Scientist: A lone tyrosine sits among the leucines of this site, on a DNA-binding ArsR family transcriptional regulator from Thermomonosporaceae. The target's sequence is: MPDQATGGPREAAQLGCGAAVEPPSEKLREFLKGLASEQRQQMLELFAGGVELTVGTVAERLGIGQSNASQQLALLRRGGLLTSRKDGKQVRYRVDTLAVERSLTELQNYLRTCCPPSDTGDG

The starting design, a 74-residue minibinder, is: MTREEVIERLRPYFGSNVERMIDHLRKRFGISDAAAVLALLYLMKHEADSEEDKRIADEFIRELLSEDFEEEEQ

Predicted complex (target, then binder):
Amino acid sequence: MPDQATGGPREAAQLGCGAAVEPPSEKLREFLKGLASEQRQQMLELFAGGVELTVGTVAERLGIGQSNASQQLALLRRGGLLTSRKDGKQVRYRVDTLAVERSLTELQNYLRTCCPPSDTGDG
Amino acid sequence: MTREEVIERLRPYFGSNVERMIDHLRKRFGISDAAAVLALLYLMKHEADSEEDKRIADEFIRELLSEDFEEEEQ
Repeated sequence: MPDQATGGPREAAQLGCGAAVEPPSEKLREFLKGLASEQRQQMLELFAGGVELTVGTVAERLGIGQSNASQQLALLRRGGLLTSRKDGKQVRYRVDTLAVERSLTELQNYLRTCCPPSDTGDG
Repeated sequence: MTREEVIERLRPYFGSNVERMIDHLRKRFGISDAAAVLALLYLMKHEADSEEDKRIADEFIRELLSEDFEEEEQ
């Protein structure tokens, strides 16, 4: 009947990357995907200091089309890096500080569990 | 900036595992070196208790975003 009910090595008796780590949340995955483009990384810098920008202004500053800018901004919003609000007919984007903080906290916890510090012993 | 320079600048904040963290993020999430480094820099800024460390992280982010990371002018 039951054999192989040995959960010891899988449970934290011996930590290593990828062995006992919980899967990352969908929000953390979306956050990192939002950062995974050089264009979006540069776009995110435009929002430093808490400014609000429209799609048109972002497109102008990066020298890209408005349709492209709109798509990239939506990816940053989906990743929790930006939030938007309606201001009349325009949509204004800004950094979503609380969502970013939550994602960074989750990332920190993930990395502490996945990649704990290690030192070389005897060399 | 080269990958090795990035790793050395992050090491005081993340320890000897920084390269493995970068490689793990790349492999686990399918992102570039630059994106993984950027994620660690935002994490460094988030965890910083001093204005100087926050400023250091911001400067590093600016350097990375100026396209000097790994893809220096050919």

Colleague: That tyrosine is the target's Tyr110, which hydrogen-bonds to the binder's His24. All the structures and binding effects here are computed, with nothing measured. Each variant makes replacements in the parent, the best binder so far.

Scientist: Is Glu47Gln a gain or a loss for binding?

Colleague: A predicted gain, and it becomes the parent. In binder helix 3, Glu47 hydrogen-bonds to the target's Gln108, whereas glutamine only grazes it. The contacts don't explain the gain, though shedding a negative charge may help.

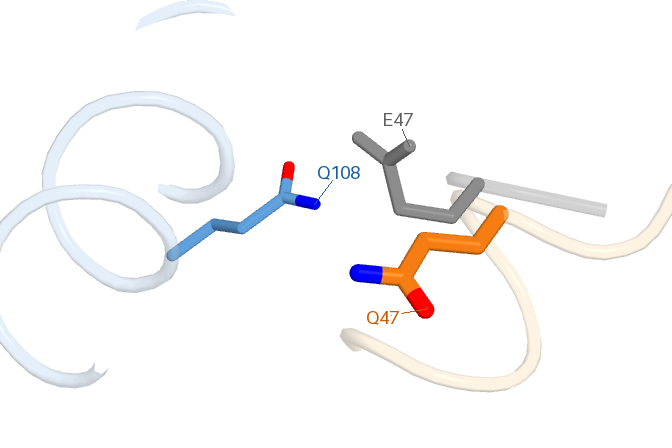
Glu47Gln beside the target's Gln108, with the old side chain gray, the new one orange and target residues blue. Here and below, any dashes link polar atoms that lie close in one sampled model; the text goes by what most predictions agree on, which may be fewer bonds.

Scientist: Is Arg28Tyr expected to keep, gain or lose binding?

Colleague: Likely to keep it, so the parent stays. Arg28, in helix 2, rests against the target's Pro24, near the like-charged Arg29. Tyrosine gives up both the packing and the repulsion, and just brushes the target's Tyr110.

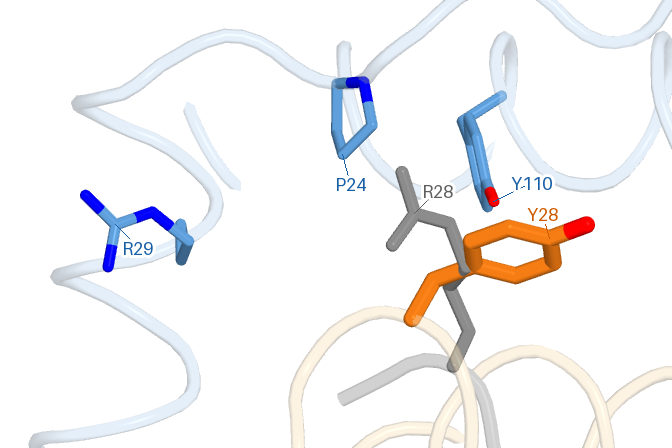
Arg28Tyr with the target's Pro24, Arg29 and Tyr110.

Scientist: Is Leu38Asn+Leu65Lys favourable or unfavourable?

Colleague: Neither; it is predicted to be neutral and isn't kept. In helix 3, Asn38 retains leucine's contact with the target's Gln41 and adds a hydrogen bond. In helix 4, position 65 shifts from the target's Glu38 and Gln41 to Glu45. This polar patch seems to tolerate polar partners.

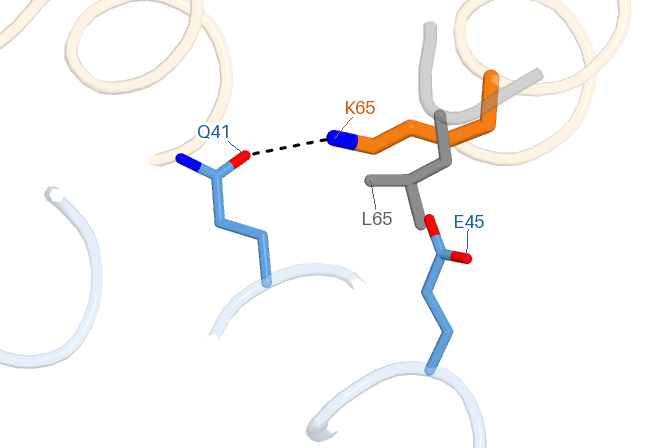
Leu65Lys with the target's Gln41 and Glu45, the old binder laid onto the new pose.

Scientist: Would Leu25Lys+Leu40Tyr be a stronger or weaker candidate?

Colleague: Far weaker in the prediction, with no reliable bound arrangement, so it is dropped. In the parent, Leu25 of helix 2 lies against the target's Leu111, which Leu40 of helix 3 grazes. A buried charge or a bulky ring could each disrupt that greasy spot.

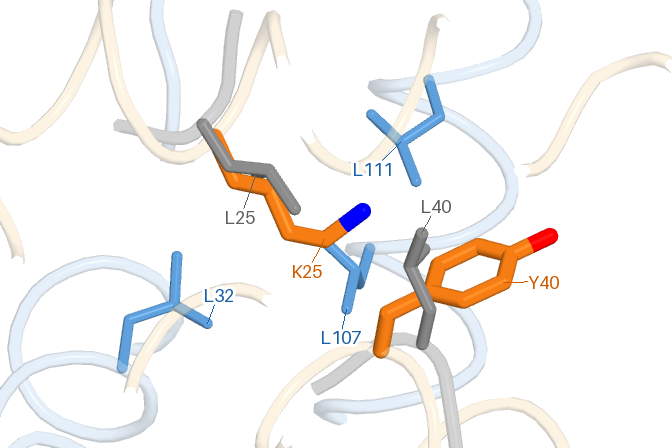
Leu25Lys+Leu40Tyr laid onto the parent's pose, with the target's Leu32, Leu107 and Leu111.

Scientist: Does Arg28Met affect binding?

Colleague: It seems to: predicted binding weakens, and the parent stands. Like tyrosine, methionine leaves the target's Pro24 and Arg29 and skims Tyr110. The binder's Arg62 also gains a salt bridge to the target's Glu45. These contacts don't explain why methionine fares worse than tyrosine.

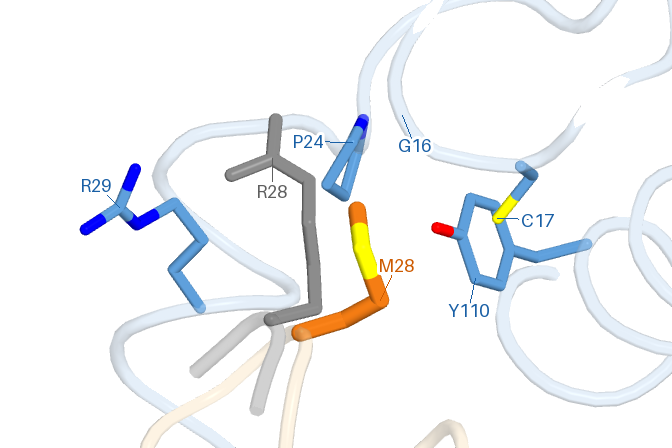
Arg28Met with the target's Gly16, Cys17, Pro24, Arg29 and Tyr110.

Scientist: Is His46Lys+Leu65Ile a gain or a loss?

Colleague: A computed gain, and both carry forward. In helix 3, Lys46 keeps histidine's contacts with the target's Glu101 and Leu104, reaches Thr105 and forms a salt bridge with Glu101. Ile65 trades the target's Glu38 for Gln42 while holding Gln41, and the Arg62 bridge appears again. Lysine's charge pairing is a plausible cause, but neither replacement is tested alone.

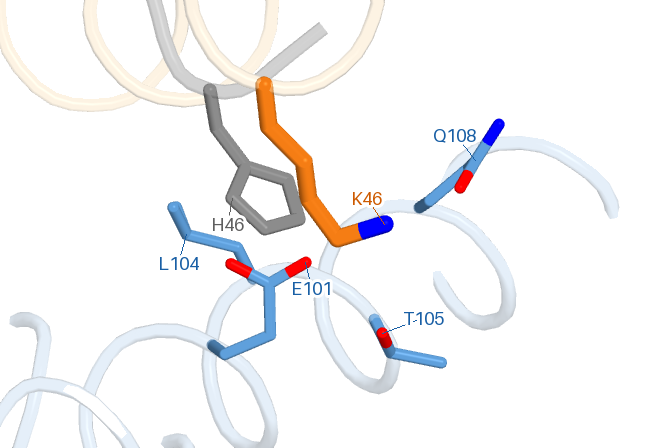
His46Lys with the target's Glu101, Leu104, Thr105 and Gln108.

Scientist: Should Met21Trp+Leu25Tyr keep, gain or lose binding?

Colleague: Likely to lose a great deal; no dependable pose emerges, and it is discarded. Both original helix 2 residues touch the target's Leu111, and Met21 also meets Cys115. Two large rings may not fit where slimmer chains do.

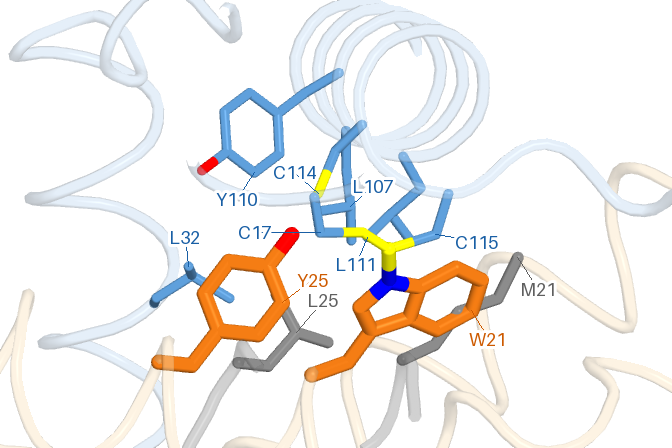
Met21Trp+Leu25Tyr with the target's Cys17, Leu32, Leu107, Tyr110, Leu111, Cys114 and Cys115.

Scientist: Is Leu25Thr favourable or unfavourable?

Colleague: It looks neutral in the prediction, so leucine stays. Threonine only brushes the target's Leu32 and Leu111, and the binder's Met21 loses Leu111. Perhaps in compensation, the binder's His24 reaches the target's Cys115 and Arg28 hydrogen-bonds to Tyr110. A small, uncharged residue seems tolerable here.

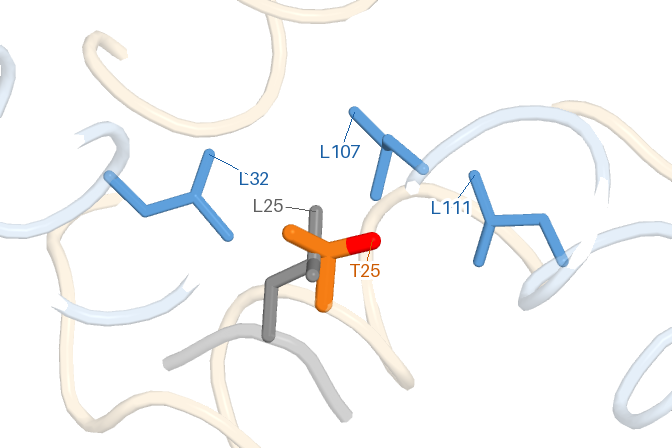
Leu25Thr with the target's Leu32, Leu107 and Leu111.

Scientist: Would Phe69Tyr+Glu70Ser be stronger or weaker?

Colleague: Stronger, by computation, and it becomes the parent. Both positions lie in the binder's tail, without lasting target contact before or after, so contacts offer no explanation.

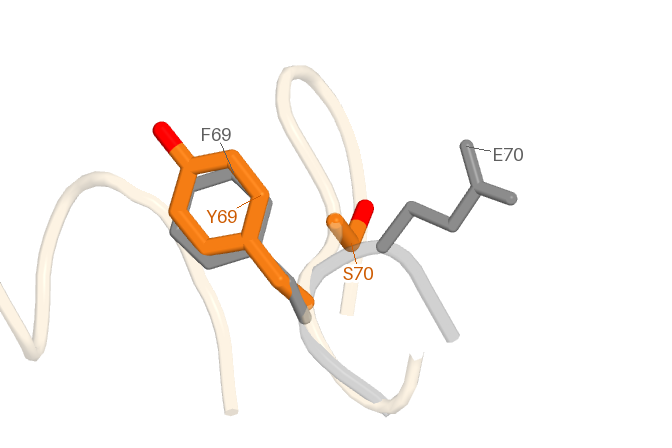
Phe69Tyr+Glu70Ser, with no target residue close enough to draw.

Scientist: Does Phe29Met affect binding?

Colleague: Modelled binding weakens, so phenylalanine stays. From helix 2, its ring touches the target's Pro24, Leu28, Arg29, Leu32 and Tyr110. Methionine keeps all but Arg29, and the binder's Arg28 moves away from that arginine too. A broad, rigid ring probably fills this hollow better than a flexible chain.

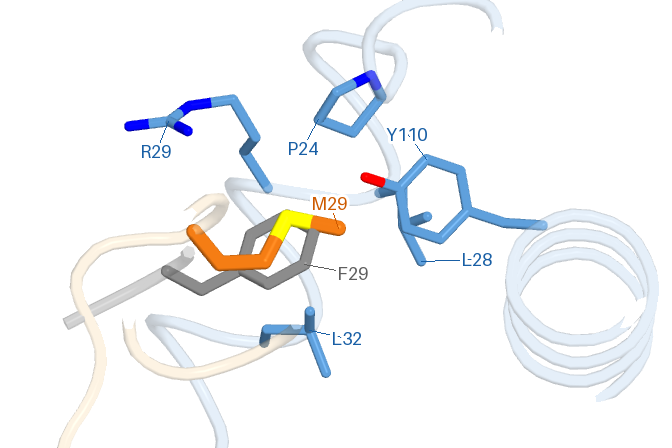
Phe29Met with the target's Pro24, Leu28, Arg29, Leu32 and Tyr110.

Scientist: Is Leu40Ala+Leu43Met a gain or a loss?

Colleague: A large predicted loss, and it is set aside. Leu43, in helix 3, sits against the target's Leu104, Leu107 and Gln108; methionine swaps Leu104 for Leu111. Ala40 loses leucine's light touch on that Leu111, and the binder's Met21 leaves the target's Cys115. Either replacement might unsettle the hydrophobic packing.

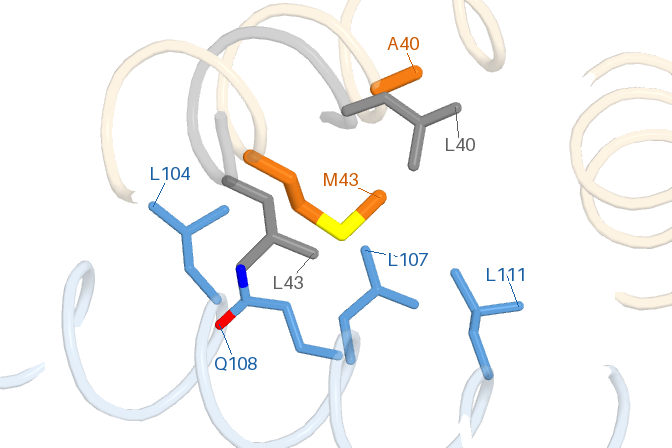
Leu40Ala+Leu43Met with the target's Leu104, Leu107, Gln108 and Leu111.

Scientist: Is Ala35Pro+Leu43His expected to keep, gain or lose binding?

Colleague: Likely to lose heavily, so the parent stays. Position 35, in helix 3, moves from the target's Ala36 to Leu35. His43 abandons the target's Leu104 and Leu107, touching Gln108, Leu111 and Arg112, while the binder's Lys46 loses the target's Thr105. A polar ring may suit the leucines poorly, and proline may strain the helix.

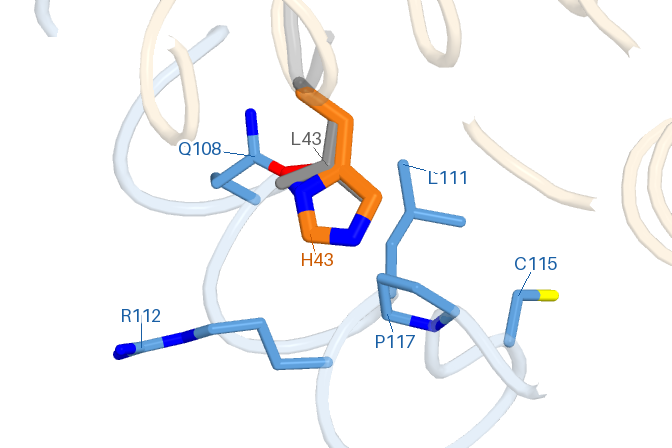
Leu43His with the target's Gln108, Leu111, Arg112, Cys115 and Pro117, the old binder laid onto the new pose.

Scientist: Is Leu43Tyr+Leu64Ile favourable or unfavourable?

Colleague: Very unfavourable in the prediction, with no trustworthy pose, and it isn't kept. Leu64, in helix 4, has no stable target contact, so I suspect tyrosine crowds the target's Leu104 and Leu107. An effect of Ile64 on the fold remains possible.

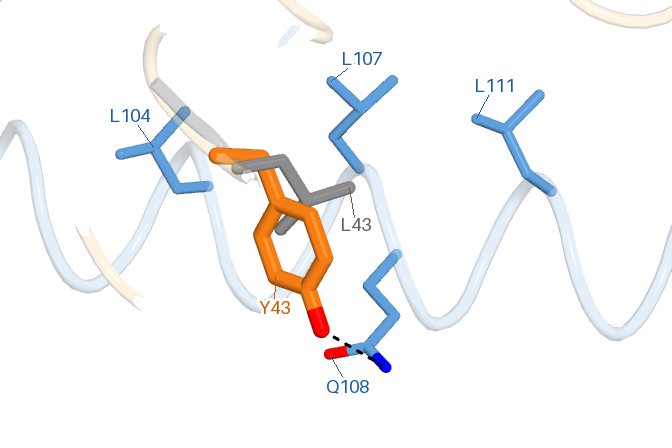
Leu43Tyr with the target's Leu104, Leu107, Gln108 and Leu111.

Scientist: Would Leu25His+Leu64Lys be stronger or weaker?

Colleague: Predicted to be much weaker, again without a reliable pose, so it is dropped. Histidine may be too bulky and polar beside the target's Leu111, which would fit the smaller threonine being tolerated. Lys64 could instead disturb the binder's own packing.

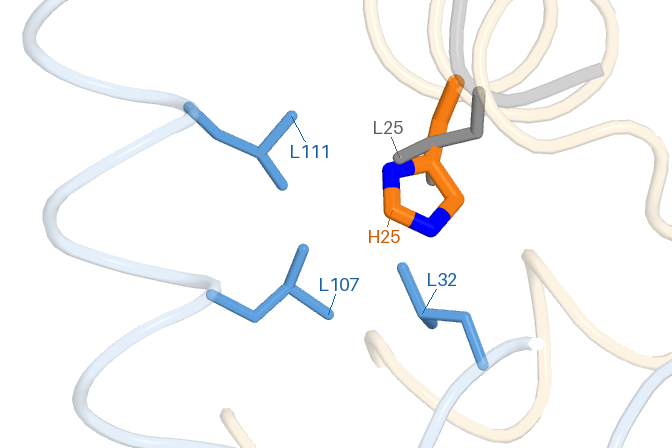
Leu25His with the target's Leu32, Leu107 and Leu111.

Scientist: Does Asn17Trp+Lys46Ile affect binding?

Colleague: Computed binding weakens sharply, and the parent stands. In helix 2, Asn17 grazes the target's Cys115, while tryptophan skims Pro116 and Ser118. Ile46 keeps the target's Glu101 and Leu104 but loses Thr105, and the binder's Leu38 gains the target's Leu35. Losing lysine's reach and charge may matter, although its salt bridge isn't evident in this parent and tryptophan could share the blame.

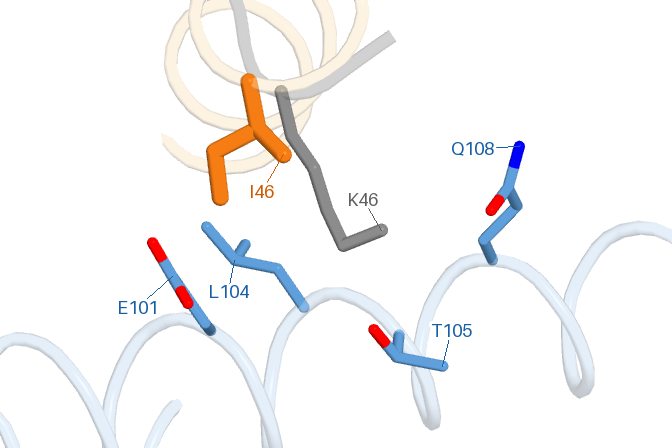
Lys46Ile with the target's Glu101, Leu104, Thr105 and Gln108.

Scientist: Is Tyr42Pro a gain or a loss?

Colleague: A large modelled loss, so it is discarded. Tyr42 spans the target's Leu35 and Leu104; proline reaches only Leu35. The binder's Ile31 loses the target's Ala36, and Leu38 trades packing on the target's Gln41 for a backbone hydrogen bond to it and contact with Ser37. Lacking an amide hydrogen, proline probably distorts helix 3.

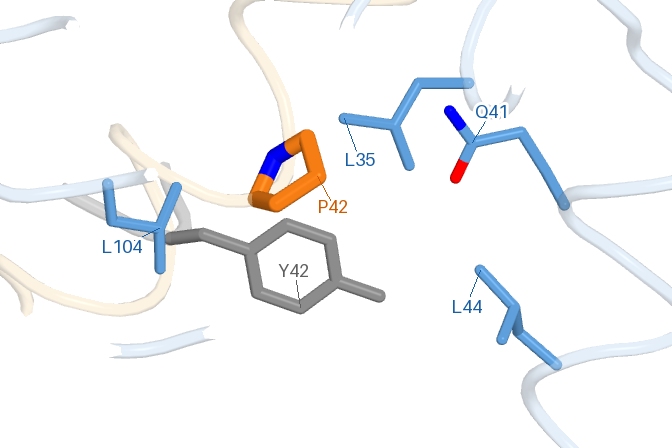
Tyr42Pro with the target's Leu35, Gln41, Leu44 and Leu104.

Scientist: Should Ala39Val keep, gain or lose binding?

Colleague: Likely to lose it, so alanine stays. From helix 3, Ala39 lightly touches the target's Leu32, Leu35, Leu104 and Leu107. Valine presses on Leu32 and Leu107, and the binder's Gln47 settles against the target's Gln108. Firmer contact needn't help: valine may crowd this space, and it favours helices less than alanine does.

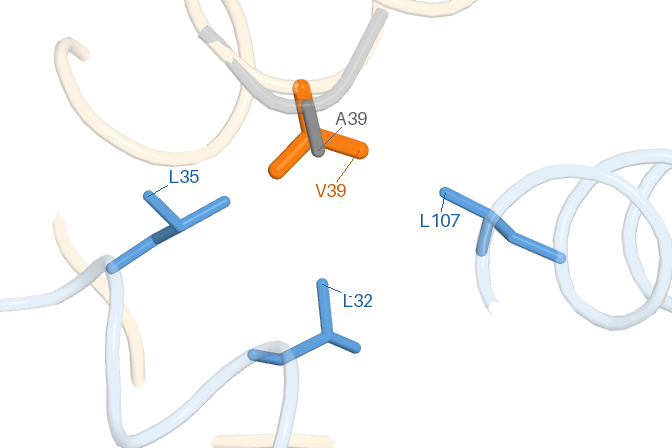
Ala39Val with the target's Leu32, Leu35 and Leu107.

Scientist: Is Tyr42Leu+Asp68Ala favourable or unfavourable?

Colleague: Favourable, as predicted, and both are kept. Leu42 preserves the contacts with the target's Leu35 and Leu104, and the binder's Leu38 now meets that Leu35 too. Position 68, in the tail, has no lasting target contact either way. Leucine may nest better than tyrosine while sparing the helix, unlike proline, but removing the tail's charge could also contribute.

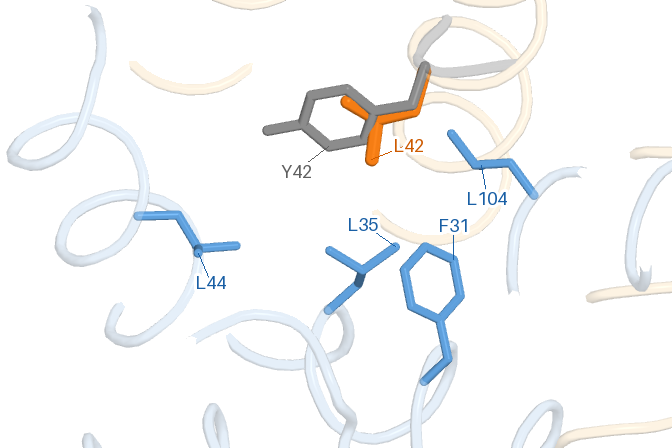
Tyr42Leu with the target's Phe31, Leu35, Leu44 and Leu104.

Scientist: Which design is best overall?

Colleague: That last variant, with a confidently modelled interface and far better predicted binding than the start. It carries Tyr42Leu+His46Lys+Glu47Gln+Leu65Ile+Asp68Ala+Phe69Tyr+Glu70Ser, and its sequence is: MTREEVIERLRPYFGSNVERMIDHLRKRFGISDAAAVLALLLLMKKQADSEEDKRIADEFIRELISEAYSEEEQ

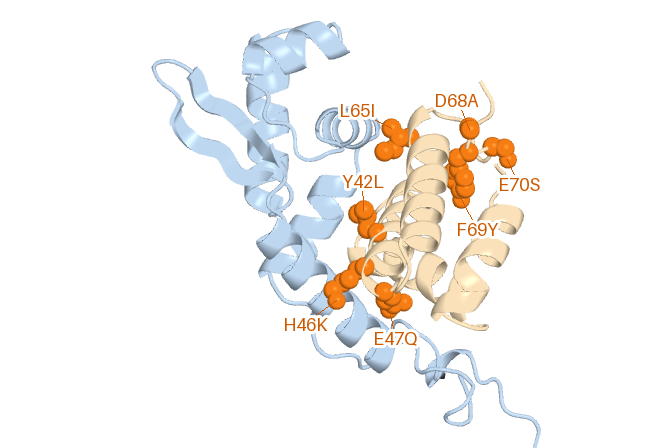
The final complex, with the target pale blue, the binder pale orange and side chains that differ from the start as orange spheres.

Scientist: So what does this target want from a binder?

Colleague: The predictions favour a snug hydrophobic face. On binder helix 3, that means a small Ala39, with Leu42 and Leu43 covering the target's Leu35, Leu104 and Leu107. On helix 2, it means an aromatic Phe29 against the target's Leu32 and Tyr110, with Met21 and Leu25 on Leu111, though threonine is tolerated at 25.

Around that face, the binder's His24 hydrogen-bonds to the target's Tyr110, Asn17 to the backbone of Cys115 and Pro116, and a positive Lys46 pairs with Glu101. The binder's Ile65 lies on the target's Gln41, Gln42 and Glu45. Every improved variant either adds a positive charge or removes a negative one, which hints at a preference for a less acidic binder.

The predictions argue against proline at 42, valine at 39 and methionine at 28 or 29. Rings or charge at 25 and departures from Leu43 also look risky, though that evidence comes only from paired replacements.